Interviewer: The target is a putative acyl-CoA thioesterase II from the Pseudomonas syringae group.

Target sequence: MLGRAVQNGEVMTLIQGSFGAARESMIAVAAQPAPDLTPLEHCPELPFVSGLMPDYLRFMDVRWALGGMPYSNTPSPAIGGYVRFRDEQQARPLSEAYILALVDTWPPAILPHLNKPAPGSSLTWTIEFVQPQPALDTLQWCSYRAVIEHASDGYGHTAAALWSPEGELIAISRQTVTVFG

Starting minibinder: MIDPDRPVRYGGERPASATIVRDESLSGPFRVELSDGRTVDGDPDSDDPVERAARRLVAAYILAAIAAHLDR

A model of the two together, with the target as the first chain:
Amino acid sequence: MLGRAVQNGEVMTLIQGSFGAARESMIAVAAQPAPDLTPLEHCPELPFVSGLMPDYLRFMDVRWALGGMPYSNTPSPAIGGYVRFRDEQQARPLSEAYILALVDTWPPAILPHLNKPAPGSSLTWTIEFVQPQPALDTLQWCSYRAVIEHASDGYGHTAAALWSPEGELIAISRQTVTVFG
Amino acid sequence: MIDPDRPVRYGGERPASATIVRDESLSGPFRVELSDGRTVDGDPDSDDPVERAARRLVAAYILAAIAAHLDR
């Protein structure tokens, strides 16, 4: 299934989605375990700064546990922490669309290597929803880790994953980004 | 997952994966066009803060529209 967002006659975003349902299988392989992160209560909140970050981050609750924050001049092979929707609304079932939003909340893992903001863009981005999905809601804390696999010449290649509060793998994401800095 | 436009139905289909291209922010009304000819209007502003966050991430809104079409 393809979907695209069109505004003023122009395609703004294109998504190719693949769909399926559970079935019997003799194949079972244990998932990648959740990362050992700094406990949530010790993690600084990513502050929302109007004009300096996308407005949708007002509705996301992010706690930074691994690596430096963006533009902190803190080289690290990874970033990570905890993420949920803000606790100002009724809990809702955590659909795959909400999981996508939780993963996309995190900035490119290479940005902490910079000491000032720089222009950048996502070239390619994929997400995989791990089956079976646990029953979660939007107010529970998920954990996230993105690892820089290689970065050079203005390109960054990262592999990321999202885990449930109980440490179950719920999503895998891969991204190639460009940054001019 | 080679044929993303051919749904598989086993007691309700769910998104298994997505590839996102040209993920640009929108500041007003937009239209989601699906490959089966259906359209869904989107507005990044919502009275519900959770939906407002998801709708401002256009990729998430498109995926939700596709999933809602298949969950009927």

Designer: All structures and outcomes here are model predictions, untested by experiment.

Interviewer: What does the binder swap Ile66→Lys do?

Designer: It is predicted to be neutral, so the starting design stays. Ile66, in the second helix, rests against target Met1 and Phe19, while lysine finds no lasting partner. That packing seems dispensable.

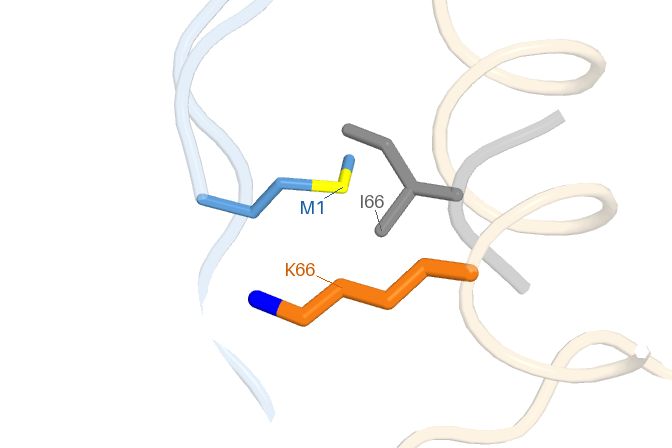
Ile66→Lys near target Met1, with the old binder overlaid on the new pose; in close-ups, old side chains are gray, new ones orange and target residues blue. These views use one predicted model apiece and draw its polar contacts as dashes; a bond that most other predictions lack is treated as absent in the text.

Interviewer: How about Arg22→Ile, Pro49→Asp and Leu57→Ile together?

Designer: The modelled interaction hardly changes, and none is kept. In the first strand, Ile22 lies against target Met12, Thr13 and Leu14, and loop residue Ile57 additionally reaches target Asp104. Asp49 gives up proline's contacts with target Phe59 and Gln89, so gains and losses may cancel.

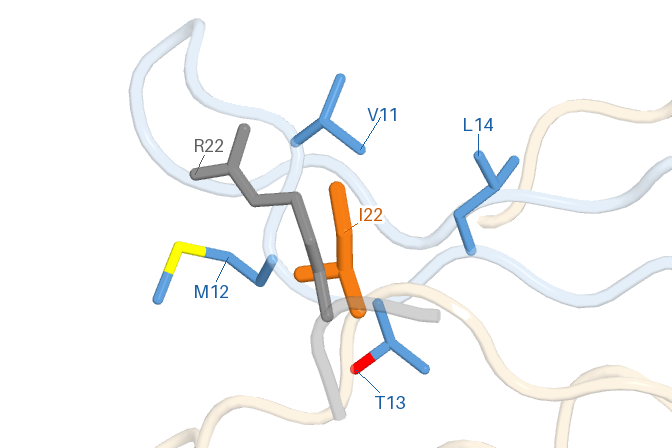
Arg22→Ile beside target Val11, Met12, Thr13 and Leu14.

Interviewer: And Pro15→Leu with Arg56→Gly?

Designer: The pair is expected to help greatly and becomes the best design so far. Leu15, in the first strand, keeps proline's contacts with target Phe19, Glu96 and Phe129 and adds Gly17. Leucine plausibly fills this aromatic patch better and suits a strand. Gly56 largely lets go of target Tyr56, while binder Asp5 and Val8 gain contacts. Neither swap can be credited alone.

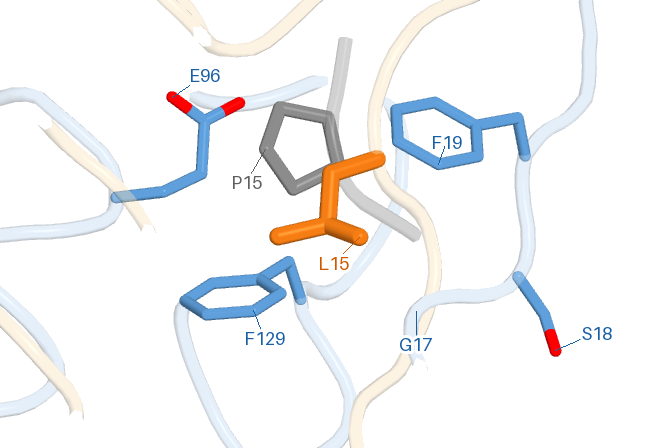
Pro15→Leu among target Gly17, Ser18, Phe19, Glu96 and Phe129.

Interviewer: What follows from Val50→Gln and Ala54→Glu in the first helix?

Designer: That design is much less likely to bind, by the model, and is dropped. Val50 packs against target Arg92 and Tyr98, whereas neither new side chain holds a contact. Binder Asp48 also loses its salt bridge to target Arg92. This helix face may prefer nonpolar residues.

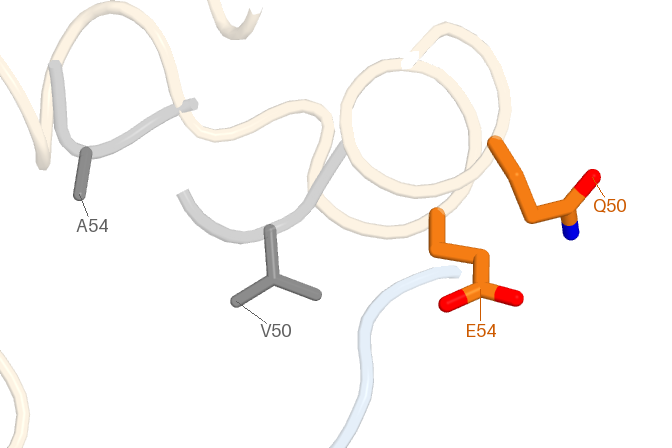
Val50→Gln and Ala54→Glu, with the old binder overlaid on the new pose and no target residue close enough to draw.

Interviewer: What about Ala54→Arg alone?

Designer: It is predicted to be deleterious and is discarded. Alanine has no stable contact here, arginine only grazes target Tyr98, and binder Asp48's salt bridge disappears again. Position 54 may be a poor place for either charge.

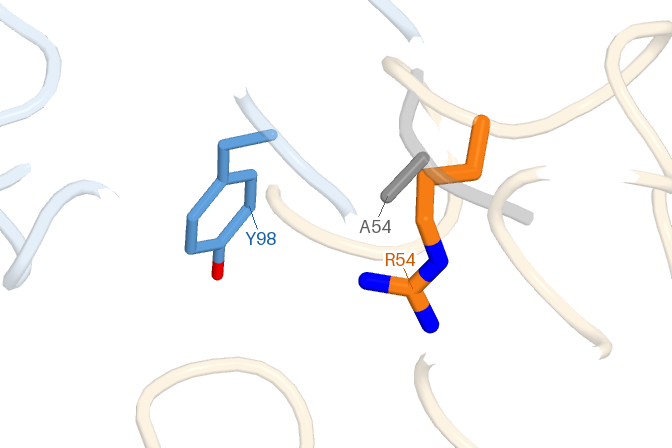
Ala54→Arg near target Tyr98.

Interviewer: How does Glu24→Arg fare, in the loop after the first strand?

Designer: The prediction is about level, so Glu24 stays. Arginine preserves the backbone hydrogen bond and packing with target Met12 and adds a salt bridge to target Glu10. Binder Asp48's bridge is lost, though, which may offset it.

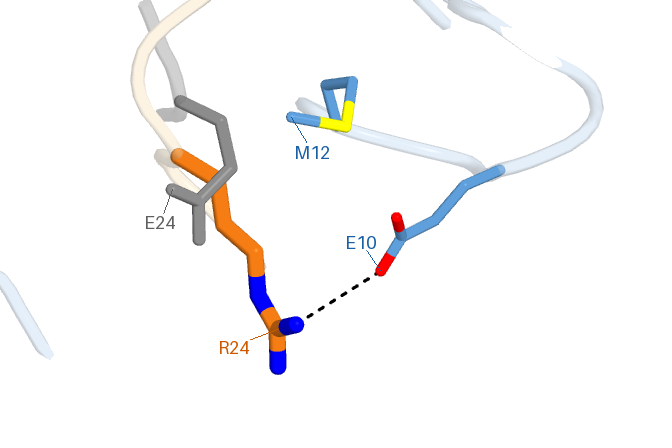
Glu24→Arg beside target Glu10 and Met12.

Interviewer: And Leu26→Ile in that loop?

Designer: It is predicted to be neutral and is not adopted. Both side chains touch target Met12. Only leucine reaches target Gln7, which apparently matters little.

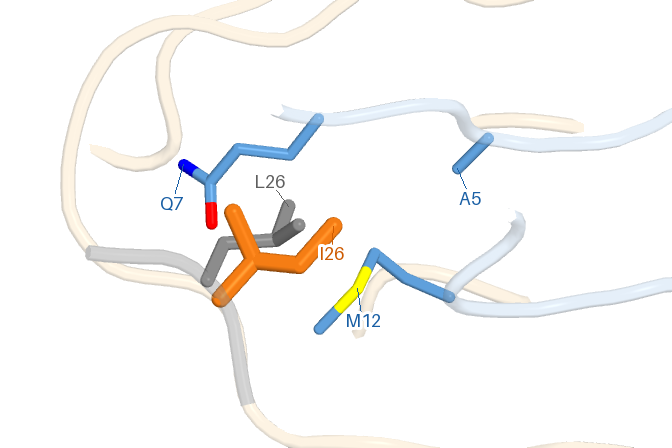
Leu26→Ile near target Ala5, Gln7 and Met12.

Interviewer: What happens with Asp23→Thr?

Designer: It is expected to hurt, so Asp23 remains. This strand residue sits near the like-charged target Asp104. Threonine removes that repulsion but merely brushes target Met12, Thr13 and Trp125. Binder Leu63 also loses target Ile15 and Glu96, though the local contacts don't explain the result.

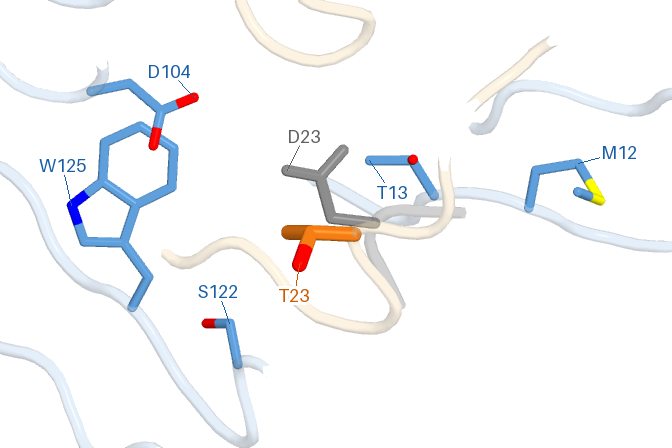
Asp23→Thr with target Met12, Thr13, Asp104, Ser122 and Trp125.

Interviewer: Take Glu33→Pro, Leu57→Val and Ile62→Thr.

Designer: The modelled interaction gets far weaker, and all are dropped. In the second strand, Glu33 makes a backbone hydrogen bond and a salt bridge with target Arg4. Proline, lacking both an amide hydrogen and a charge, loses them. Val57 retains only target Ala101, and Thr62 keeps target Ile15 but loses Gly3, Arg4 and Thr13. Any of these could contribute.

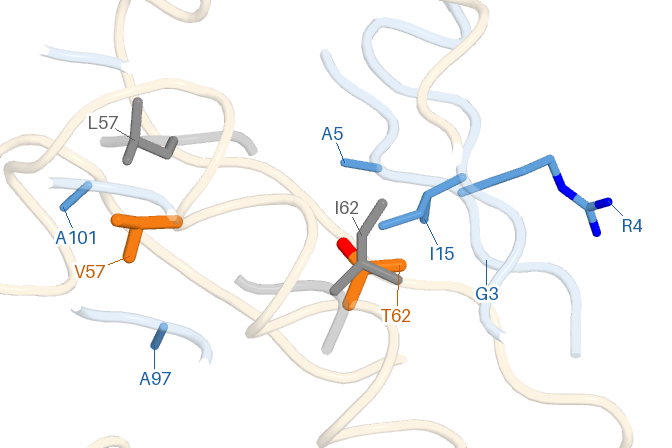
Leu57→Val and Ile62→Thr near target Gly3, Arg4, Ala5, Ile15, Ala97 and Ala101, with the old binder overlaid on the new pose.

Interviewer: What about Leu34→Val, also in the second strand?

Designer: This is expected to be a weaker binder, so Leu34 stays. Leucine skims target Leu2 and Gly3, while valine settles against Met1. Binder Leu63 loses target Glu96 and Ala97, so the smaller side chain may shift the second helix.

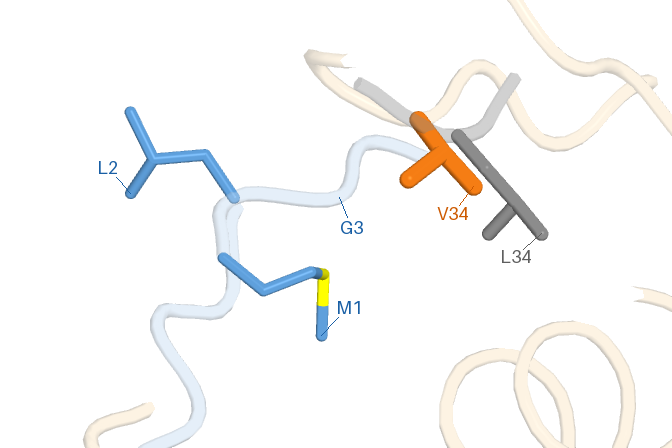
Leu34→Val beside target Met1, Leu2 and Gly3.

Interviewer: And Leu15→Trp with Ala60→Asp?

Designer: Together they are predicted to be deleterious and are set aside. Trp15 keeps most of leucine's contacts and reaches target Ile15 and Leu100. Ala60, in the second helix, packs against target Ala97, whereas aspartate loses that and approaches the negative target Asp104. Crowding or charge repulsion could be responsible.

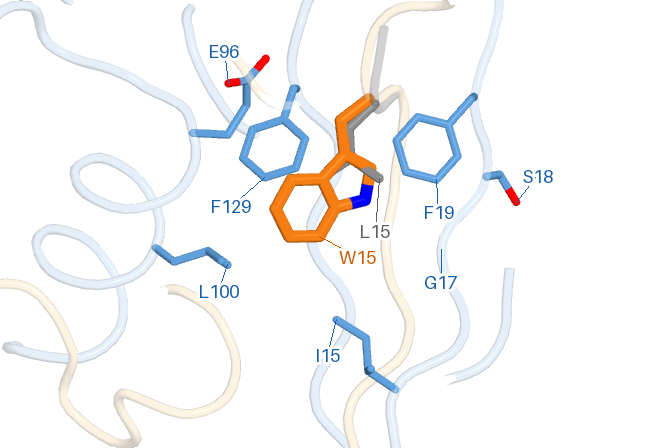
Leu15→Trp among target Ile15, Gly17, Ser18, Phe19, Glu96, Leu100 and Phe129.

Interviewer: What does Leu57→Asn do?

Designer: It is expected to help and joins the best design so far. Leucine simply packs against target Tyr56, Ala101 and Asp104. Asparagine hydrogen-bonds to Tyr56 and Asp104, probably satisfying polar groups that leucine, isoleucine and valine cannot.

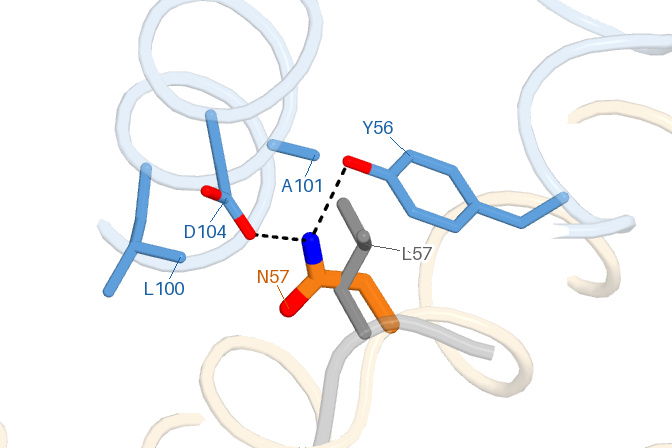
Leu57→Asn with target Tyr56, Leu100, Ala101 and Asp104.

Interviewer: How about Thr19→Ile in the first strand?

Designer: The model sees little difference, so Thr19 stays. Packing against target Thr126 goes, but the backbone hydrogen bond with target Gln16 survives and is probably what counts.

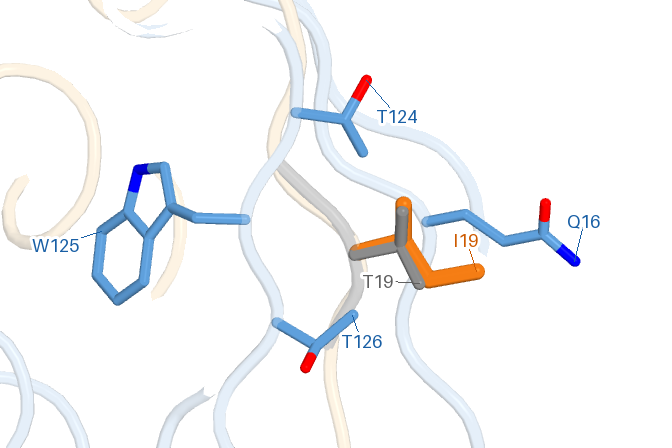
Thr19→Ile near target Gln16, Thr124, Trp125 and Thr126.

Interviewer: What of Ala18→Lys, Asp48→Pro and Ala60→Ser?

Designer: They are expected to hurt badly, and none is kept. Lys18 retains the backbone bond with target Ile127 but puts a charge against nonpolar target Ile15. Pro48 forfeits the salt bridge to target Arg92, and Ser60 trades packing on target Ala97 for a hydrogen bond to its backbone. Burying lysine may be costly, but that swap isn't isolated.

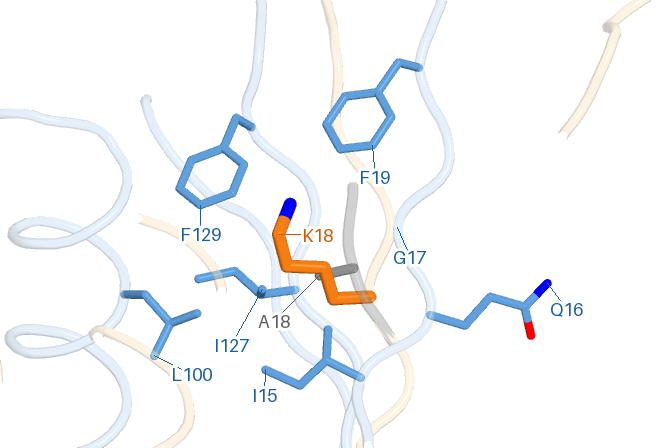
Ala18→Lys among target Ile15, Gln16, Gly17, Phe19, Leu100, Ile127 and Phe129.

Interviewer: And Glu13→Leu, Glu51→Met and Ala54→Leu?

Designer: The modelled interaction gets stronger, making this the best design so far. Loop residue Leu13 adds target Ala21 to its contacts with Phe19 and Gly20. Leu54 reaches target Ala97 as well as Tyr98, while position 51 has no steady partner before or after. Binder Arg55 gains hydrogen bonds to the backbone of target Phe59 and Arg86, although Asn57 loses its bond to target Tyr56. Extra nonpolar packing is a plausible shared cause.

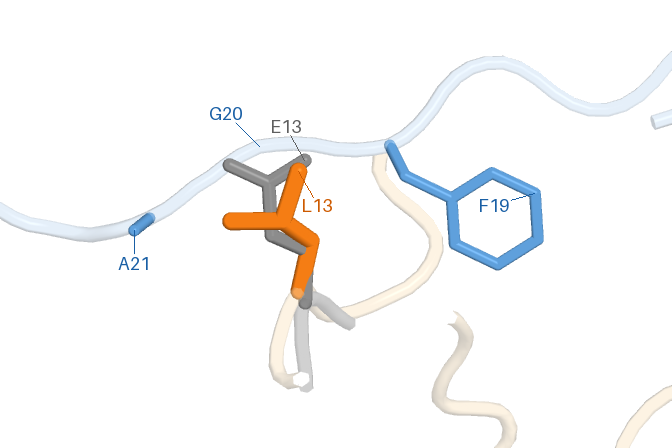
Glu13→Leu beside target Phe19, Gly20 and Ala21.

Interviewer: What comes of Leu15→Gln with Ala18→Asn?

Designer: By the model, binding becomes far less likely, so both are dropped. Gln15 leaves the patch around target Phe19 and Phe129 and makes a backbone bond with target Trp125 instead. Asn18 loses alanine's bond to target Ile127. The strand seems to slip out of register when these positions both turn polar.

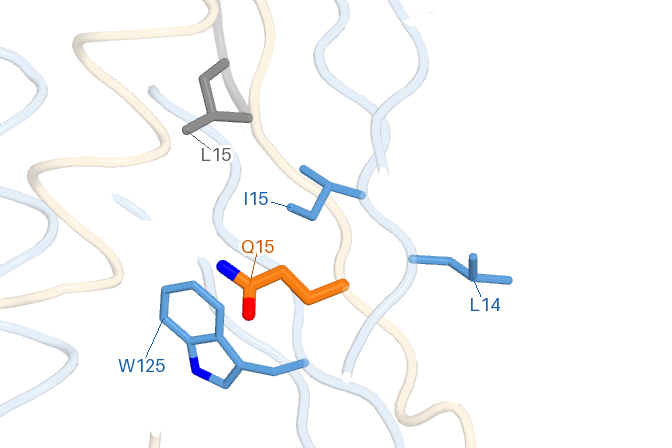
Leu15→Gln near target Leu14, Ile15 and Trp125, with the old binder overlaid on the new pose.

Interviewer: How about Arg14→Tyr, Val58→Phe and Ile66→Val?

Designer: This is expected to be a much weaker binder and is not kept. Tyr14 preserves the backbone bond with target Gly20 but loses arginine's salt bridge to target Glu96, which binder Arg9 takes up. Phe58 and Val66 hold no contacts, and binder Arg55's backbone bonds vanish. Since lysine is tolerated at 66, the other swaps are likelier causes.

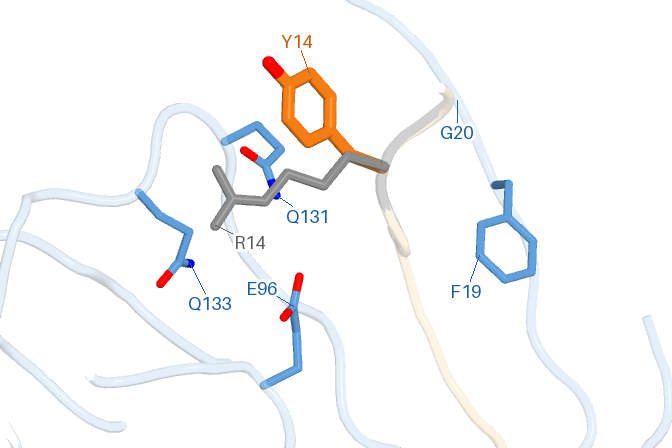
Arg14→Tyr with target Phe19, Gly20, Glu96, Gln131 and Gln133.

Interviewer: Which design is best overall?

Designer: The one carrying Glu13→Leu, Pro15→Leu, Glu51→Met, Ala54→Leu, Arg56→Gly and Leu57→Asn. It is far more likely to bind than the start, by the model, and its interface is confidently predicted.

Final sequence: MIDPDRPVRYGGLRLASATIVRDESLSGPFRVELSDGRTVDGDPDSDDPVMRALRGNVAAYILAAIAAHLDR

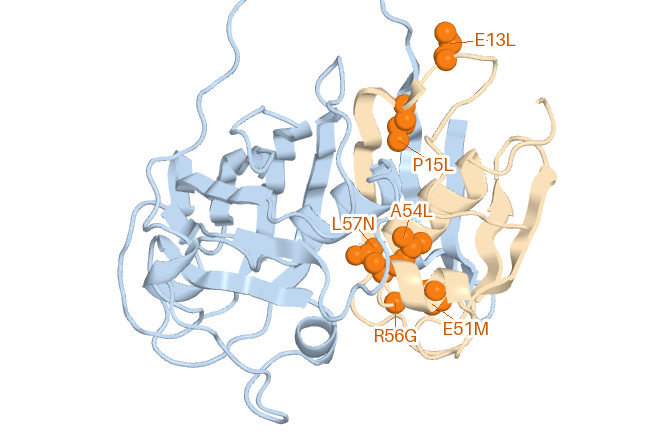
The final complex, with the target pale blue, the binder pale orange and side chains that differ from the start as orange spheres.

Interviewer: So what does this target want from a binder?

Designer: The predictions favor backbone pairing. Binder residues 14 to 23 run along target Met12 to Gly20 and Trp125 to Phe129, while binder residues 31 to 35 pair with target Leu2 to Val6.

They also favor nonpolar binder side chains: leucine at 13 and 15 around target Phe19, leucine at 54 against target Ala97 and Tyr98, isoleucine at 62 against target Ile15, and small alanines at 18 and 60. Polar groups suit sites with a partner, as with binder Asn57 and target Asp104, binder Arg14 and target Glu96, and binder Glu33 and target Arg4.

They disfavor charge at binder position 54, threonine at 23 and valine at 34. Proline at 33 and polar residues at 15, 18 or 60 also look worth avoiding, though that evidence comes only from combined swaps.